Editing a minibinder against a cyanobacterial response regulator

The target is a response regulator receiver protein from Cyanophyceae, or possibly one domain of it: MSLTLVGTVLIVEDSPSELELMSHYLKESGYNVIKTSGAKEALEQAILQNPDAIVTDVVMPGMSGFELCRSLKKNPATQKLPIVICSSKNLEIDRLWAMKQGADVYITKPYTREQLLRAIKSVVI

The starting design is an 82-residue minibinder: SIPAYLARLSRRQFRRLARVLVRTGRIEQAEPVEREGRRLIRRVRRRHLGGRPPDPADAAALDALVSFVMQRYQAALQEAAQ

Predicted complex (target, then binder):
């Protein structure tokens, strides 16, 4: 098989520089990356592209990452999609709340390449 | 599970969040929220440390209080980002 990609990751981040950084880390590790800058676009792409995981920020203009989580879990087409939250909020209550909203993994900003890849590998493979 | 996460809640974090809610106009006074949070967290944690599940009424009340606080906290964060 000529394909060596380990999966497709949809990333959701309204900051262009953060979006590019995360995309860079994932691509370096062999993932195919779908970049989106907001939750509405991410919902559409999650259905159209059927990625293996989604990574989303929480606080974004318009629909929040938590609203995105709830929407993905309600839709049969995406309810099994693993969700990684990437957030600047680093308190245990923030992590617990994210899990209640349907997240599978929570990482905090700033994150290292290793932290990101560990989170993705925990849900893709 | 829901019960396990409730035992991990920090009273200090809960107090901080209640005060954010006052500062952002989401609640009028932090103290009643802090008091209820402290009481329920203590009761749930005590049973958890004793190897028992929390009283269902305490778990439900704490879960409702967490949802009340976090929904308003997240709304405040989202509004500030607009």
């Amino acid at each position: 098989m000529s394909l060596t990609l380990v999966g497709t990751v949809l990333i959701v981040e309204d900051s262009p520089s953060e979006l590019e950084l995360m995309s860079h880390y994932l691509k370096e590790s062999g993932y195919n990356v779908i970049k989106t800058s907001g939750a509405k676009e991410a919902l559409e792409q999650a259905i159209l592209q059927n990625p293996d995981a989604i990574v989303t920020d929480v606080v974004m203009p318009g629909m929040s990452g938590f609203e995105l989580c709830r929407s993905l879990k309600k839709n049969p087409a995406t309810q099994k999609l693993p969700i990684v939250i990437c957030s600047s909020k680093n308190l245990e209550i923030d992590r617990l709340w994210a899990m209640k909203q349907g997240a599978d993994v929570y990482i905090t900003k700033p994150y290292t390449r290793e932290q990101l890849l560990r989170a993705i590998k925990s849900v893709v493979i | 599970s829901i019960p396990a996460y409730l035992a991990r809640l920090s009273r200090r974090q809960f107090r901080r969040l209640a005060r954010v809610l006052v500062r952002t106009g989401r609640i009028e006074q932090a103290e009643p929220v802090e008091r209820e949070g402290r009481r329920l967290i203590r009761r749930v944690r005590r049973r958890h440390l004793g190897g028992r599940p929390p009283d269902p009424a305490d778990a439900a009340a704490l879960d409702a209080l967490v949802s009340f606080v976090m929904q308003r906290y997240q709304a405040a964060l989202q509004e500030a980002a607009q």

The site has two neighbouring parts. A target helix presents the nonpolar Ile93, Leu96 and Trp97 among the charged Glu92, Asp94 and Lys100, while nearby lie Phe66 and a loop running from Val58 to Ser64. The binder's first two helices meet the region around target Ile93, and its fourth helix stretches from target Lys100 to the loop. All structures and binding outcomes here are computed by a model, not measured. Each step edits the working design, meaning the best one so far.

1. Carrying F68R and E79R, the binder is predicted to be weaker than the starting design. Neither Phe68 nor Glu79, both in its fourth helix, touches the target consistently, and the variant cannot be placed reliably. The contacts do not explain this loss, and the edits are dropped.

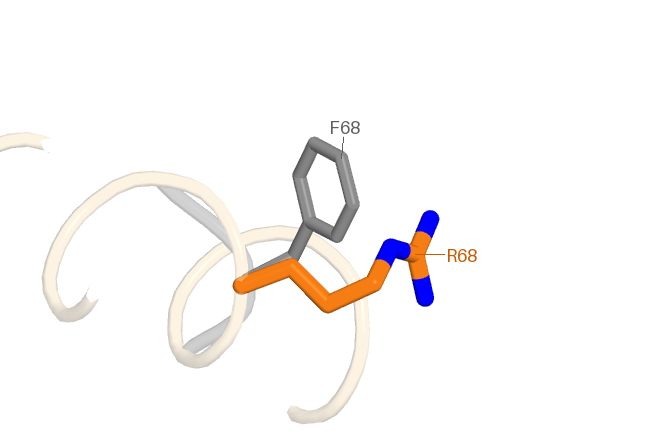
The F68R site, with no target residue near enough to draw; close-ups show old side chains in gray, new ones in orange and target residues in blue. Only one of the repeated predictions is pictured each time, with dashes for its possible hydrogen bonds; some don't hold up in repeat predictions, and the text doesn't count them.

2. The modelled outcome of Q71T with Q78N is a large loss of binding. In the fourth helix, Gln71 rests on target Trp97, while Gln78 lies against target Ser64 and hydrogen-bonds to the backbone of Met60 and Gly62. Asparagine keeps the amide but is one carbon shorter, so it may fall short of that loop. With no dependable structure for the variant, this remains a guess. Neither edit is kept.

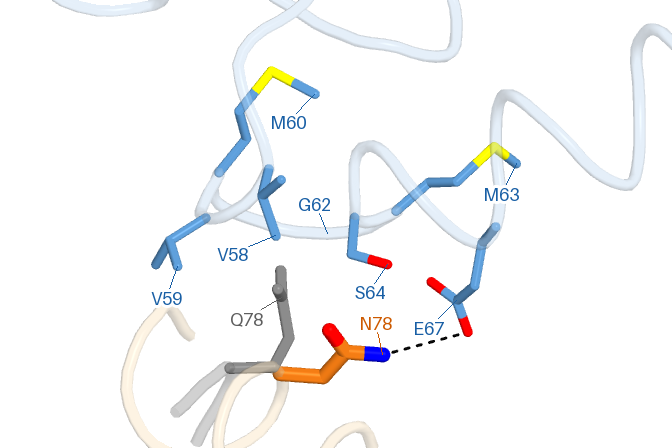
Q78N beside target Val58, Val59, Met60, Gly62 and Ser64.

3. Q74Y appears strongly beneficial to predicted binding. Gln74, in the fourth helix, touches only target Phe66. Tyrosine fits against Val58, Val59, Phe66 and Trp97 and hydrogen-bonds to Asp94, so its ring plausibly fills a nonpolar pocket while its hydroxyl finds a polar partner. Binder Phe14 and Met70 gain contacts with target Ile93 and Asp94 respectively, though binder Gln13 loses its hydrogen bond to the Ile93 backbone. Tyr74 enters the working design.

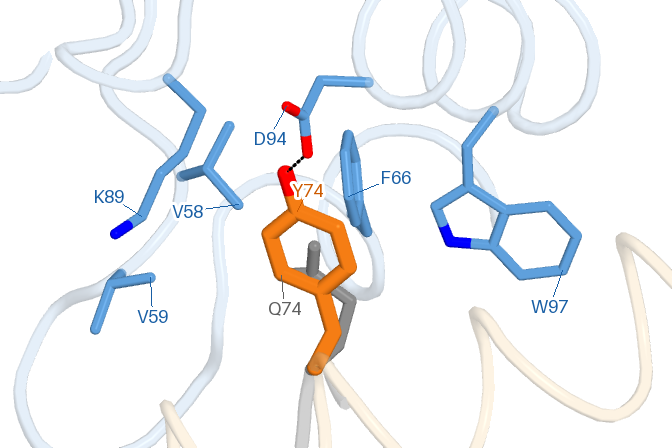
Q74Y among target Val58, Val59, Phe66, Lys89, Asp94 and Trp97.

4. Against the working design, R8Q likely ties on computed binding. Arg8, in the first helix, forms a salt bridge with target Glu92, which the neutral glutamine only grazes. Binder Leu9 also loses contact with target Leu96. The salt bridge seems to add little, as is common for charge pairs exposed to water. Arg8 stays.

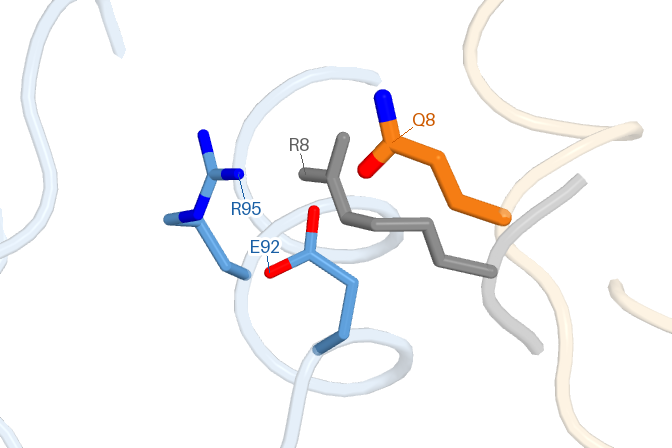
R8Q with target Glu92 and Arg95.

5. When Q71V is introduced into the working design, predicted binding holds steady. Valine lies against target Trp97 as glutamine does, although binder Leu9 again slips off target Leu96. The amide at position 71 therefore looks unnecessary, but with nothing gained, Gln71 remains.

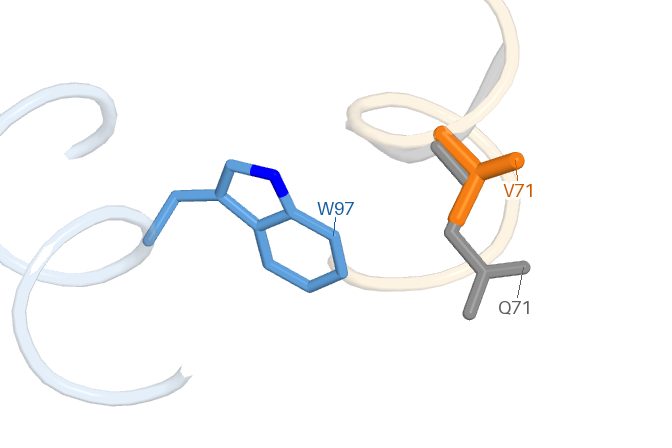
Q71V next to target Trp97.

6. Carrying Y5H, the binder is expected to be stronger than the working design. Tyr5, in the first helix, leans on target Arg95 and Leu96. Histidine keeps Leu96, adds Met99 and hydrogen-bonds to Glu92, which binder Leu9 now touches too. The smaller ring, with nitrogens able to form hydrogen bonds, may better suit this mix of acidic and nonpolar neighbours. His5 is carried forward.

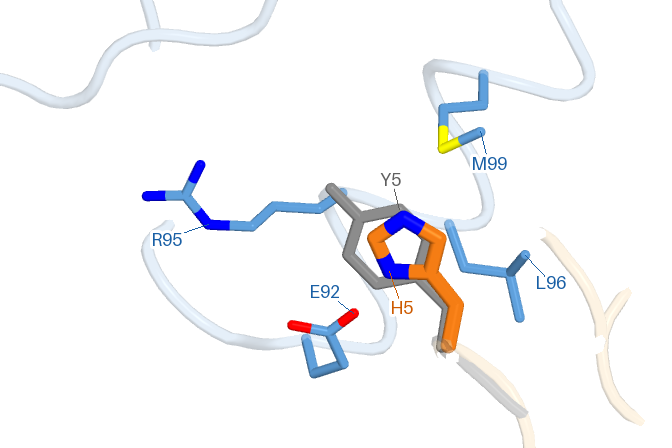
Y5H with target Glu92, Arg95, Leu96 and Met99.

7. The computed outcome of Q71T is no real change in binding. Threonine only brushes target Trp97, where glutamine rests against it, so this contact seems to matter little. That points to Q78N, or the pairing, as the trouble in step 2, although the design has changed since then. Gln71 is retained.

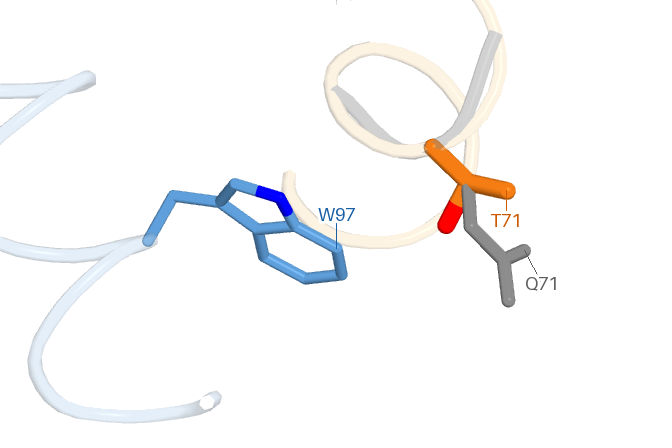
Q71T next to target Trp97.

8. Q78M appears inconsequential for modelled binding. Methionine gives up glutamine's hydrogen bonds to the backbone of target Met60 and Gly62, but keeps the contact with Ser64 and adds Val59. Nonpolar packing may compensate for the lost bonds, suggesting that reaching the loop matters more than having an amide. The working design keeps Gln78.

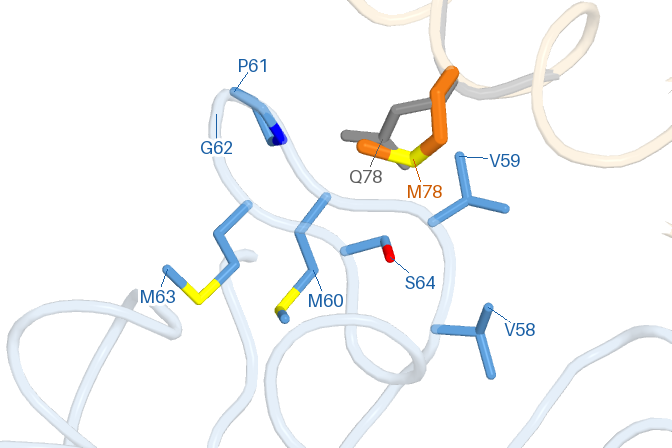
Q78M along the target loop from Val58 to Ser64.

9. Against the working design, V22I with Q78P is predicted to lose heavily. Position 22, in the second helix, makes no lasting target contact before or after. Proline forfeits all of Gln78's loop contacts, binder Tyr74 and Leu77 leave target Val59, and binder Gln82 loses its hydrogen bond to the Gly62 backbone. Proline is the likelier cause, since it is short and lacks the backbone NH that a helix relies on, but it is not tested alone. Both edits are discarded.

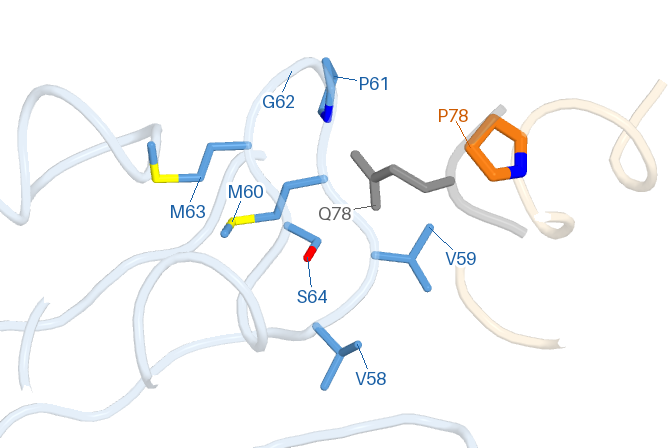
Q78P along the target loop from Val58 to Ser64.

10. When R8N and Y74W are introduced, predicted binding declines sharply. Asn8 still touches target Glu92, without the salt bridge. Trp74 keeps tyrosine's packing partners and adds target Lys89, but the hydrogen bond to Asp94 disappears and binder Leu77 parts from Val59. Because losing the salt bridge is tolerated in step 4, suspicion falls on tryptophan's extra bulk and missing hydroxyl. The working design is unchanged.

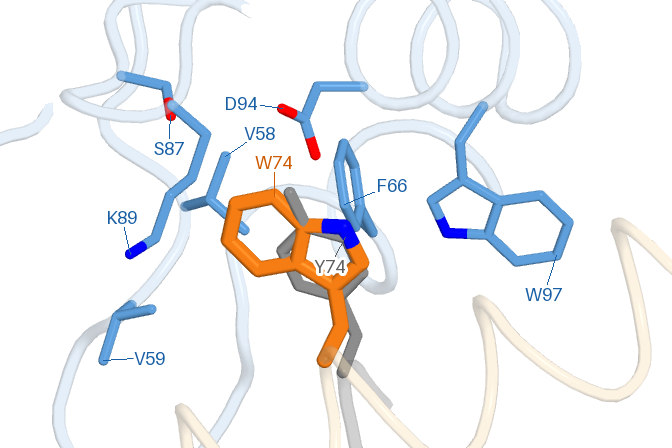
Y74W among target Val58, Val59, Phe66, Lys89, Asp94 and Trp97.

11. With A81Y and Q82Y at its C-terminus, the binder is predicted to be weaker. Ala81 hardly reaches target Val59 and Pro61, whereas Tyr81 lies across Val59, Met60 and Pro61 and hydrogen-bonds to target Asp14. Tyr82 retains the bond to the Gly62 backbone and adds Pro61. However, binder Tyr74 and Leu77 both lose Val59, so the new rings may displace more useful packing. Neither is adopted.

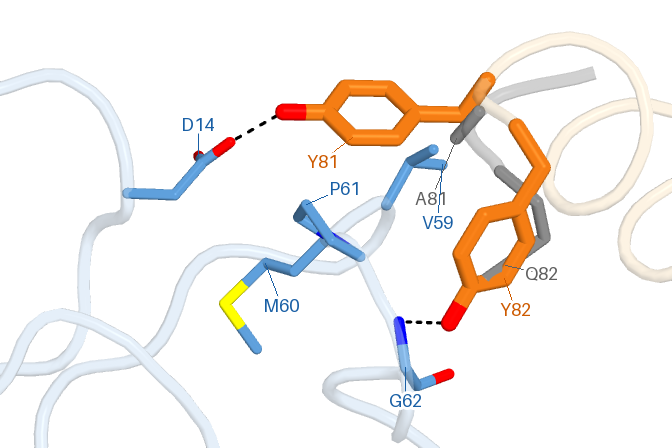
A81Y and Q82Y with target Asp14, Val59, Met60, Pro61 and Gly62.

12. The modelled outcome of S67D with Y74Q is a loss of binding. In the fourth helix, Asp67 keeps serine's contact with target Trp97 and adds a salt bridge to Lys100. Gln74 touches target Phe66 and Trp97 but loses Val58, Val59 and the hydrogen bond to Asp94. Binder Met70 and Leu77 also lose Asp94 and Val59 respectively. Given step 3, removing the tyrosine probably outweighs anything the salt bridge offers. Ser67 and Tyr74 stay.

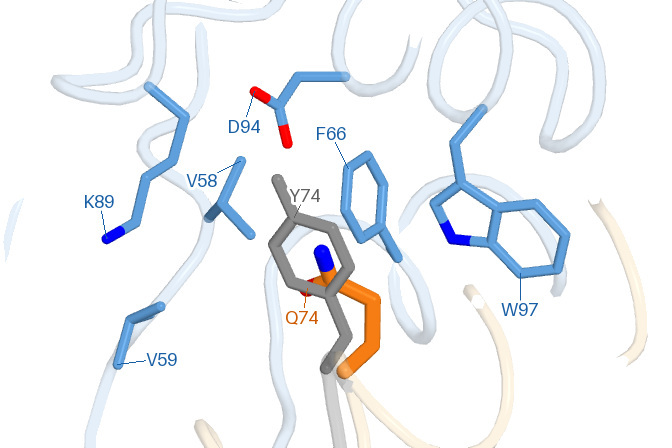
Y74Q among target Val58, Val59, Phe66, Lys89, Asp94 and Trp97.

13. F14I with L17S appears beneficial to computed binding. Phe14 and Leu17, in the second helix, both press on target Ile93; Ile14 only skims it, and Ser17 has no stable target contact. Meanwhile, binder Arg16 gains a contact with target Leu91 and a salt bridge to Asp94, and Tyr74 reaches Lys89. Smaller side chains may let the helix settle where Arg16 can engage, though neither edit can be credited separately. Both join the working design.

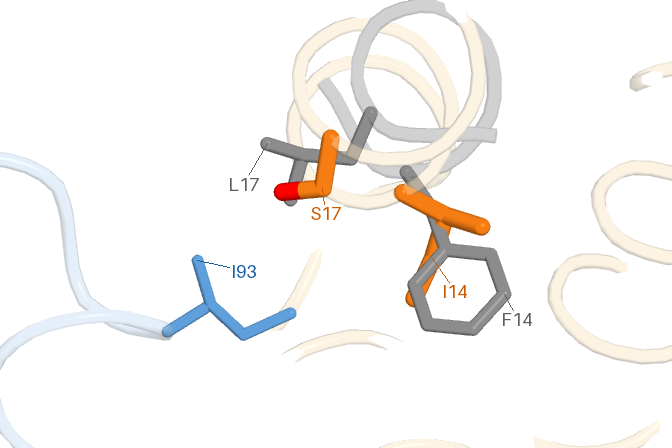
F14I and L17S with target Ile93.

14. Against the working design, R8V with I14A is expected to lose by a wide margin. Val8 gives up target Glu92 entirely, and Ala14 loses the faint contact with Ile93. Binder His5 leaves target Met99, and Leu9 leaves Ile93 and Leu96. New contacts, from binder Ile2 to Lys100 and from Val20 to Leu91 and Ile93, suggest that the first two helices shift into a poorer fit. Either edit could be responsible, and both are dropped.

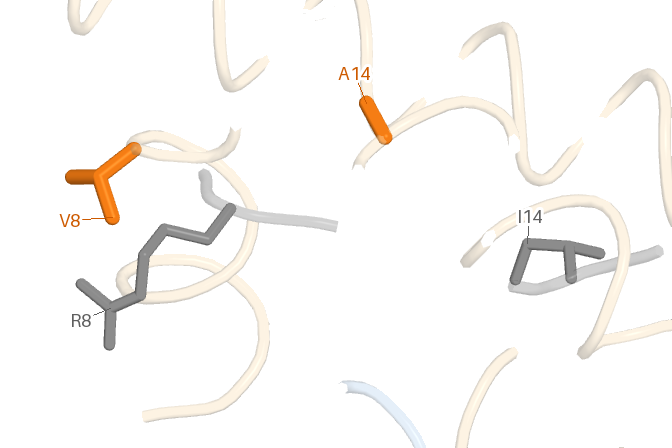
R8V and I14A, with the old binder laid onto the new pose and no target residue near enough to draw.

15. When Y73F and Y74S are introduced, predicted binding falls steeply. Binder Tyr73 only grazes target Lys89 and Asp94, whereas Tyr74 sits against Val58, Phe66, Lys89 and Trp97 and hydrogen-bonds to Asp94. Serine has a hydroxyl but is probably too short to fill the pocket or reach that partner. The variant's placement is uncertain, so this inference rests on the old contacts. Both tyrosines remain.

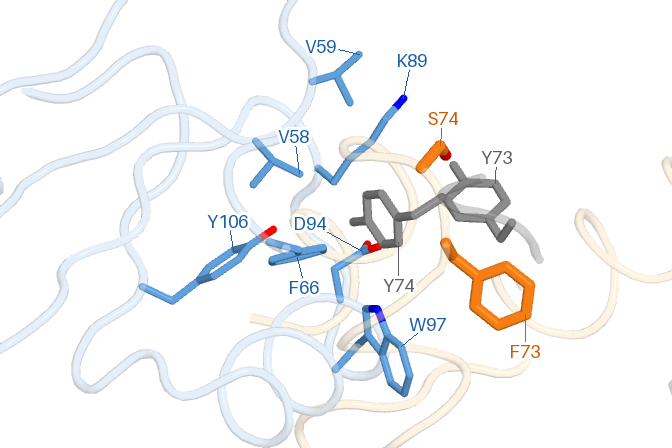
Y74S and Y73F laid onto the earlier design's pose, with target Val58, Val59, Phe66, Lys89, Asp94, Trp97 and Tyr106.

16. Carrying M70V, the binder is modelled as weaker than the working design. Met70, in the fourth helix, spans target Ile93, Asp94 and Trp97. Valine misses Asp94, and binder Leu9 loses target Leu96. A long, flexible side chain probably covers this surface better than a short, branched one, which is also less suited to a helix. Met70 is kept.

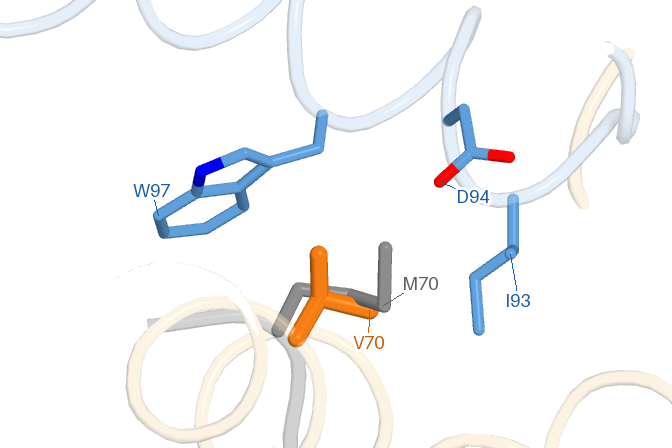
M70V with target Ile93, Asp94 and Trp97.

17. D63N appears to make no real difference to predicted binding. Asp63, in the fourth helix, forms a salt bridge with target Lys100, and asparagine replaces it with a hydrogen bond, while binder Val66 loses target Ile93. A neutral polar partner seems sufficient for this lysine. The edit is not taken up.

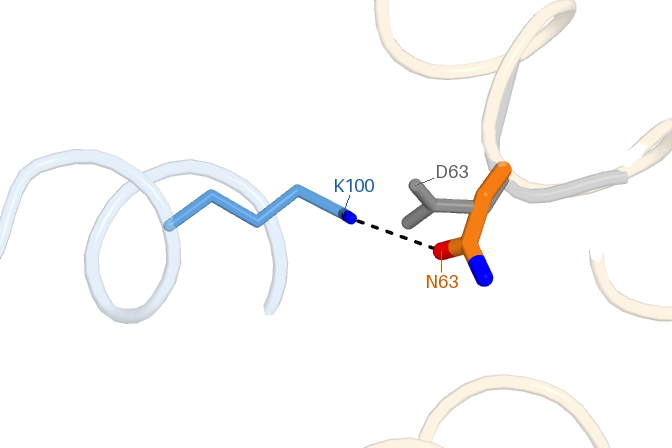
D63N next to target Lys100.

The best design comes from step 13, carries Y5H, F14I, L17S and Q74Y, and is predicted to bind far better than the start, with a confidently modelled interface: SIPAHLARLSRRQIRRSARVLVRTGRIEQAEPVEREGRRLIRRVRRRHLGGRPPDPADAAALDALVSFVMQRYYAALQEAAQ

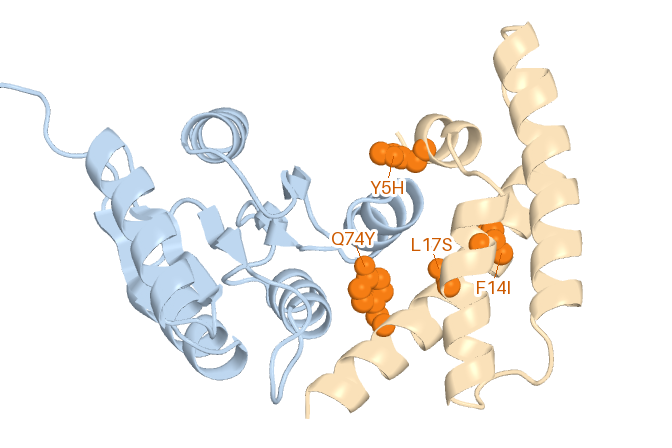
The final complex, with the target in pale blue, the binder in pale orange and side chains that differ from the start as orange spheres.

Above all, the predictions favor tyrosine at binder position 74, with its ring among target Val58, Phe66 and Trp97 and its hydroxyl at Asp94. Around it, they favor methionine at 70 across target Ile93 and Trp97, and a side chain at 78 long enough to reach the target loop, such as glutamine or methionine. Near target Glu92 and Ile93, they prefer histidine at 5 and the pairing of Ile14 with Ser17, which accompanies a salt bridge from binder Arg16 to Asp94. Position 71 tolerates valine or threonine, and the charge at 8 or 63 can give way to a similarly sized amide.

The predictions argue against replacing Tyr74 or shortening Met70 to valine. With less certainty, because the edits come in pairs, they also disfavor asparagine or proline at 78, tyrosines at 81 and 82, arginines at 68 and 79, and shrinking positions 8 and 14 together.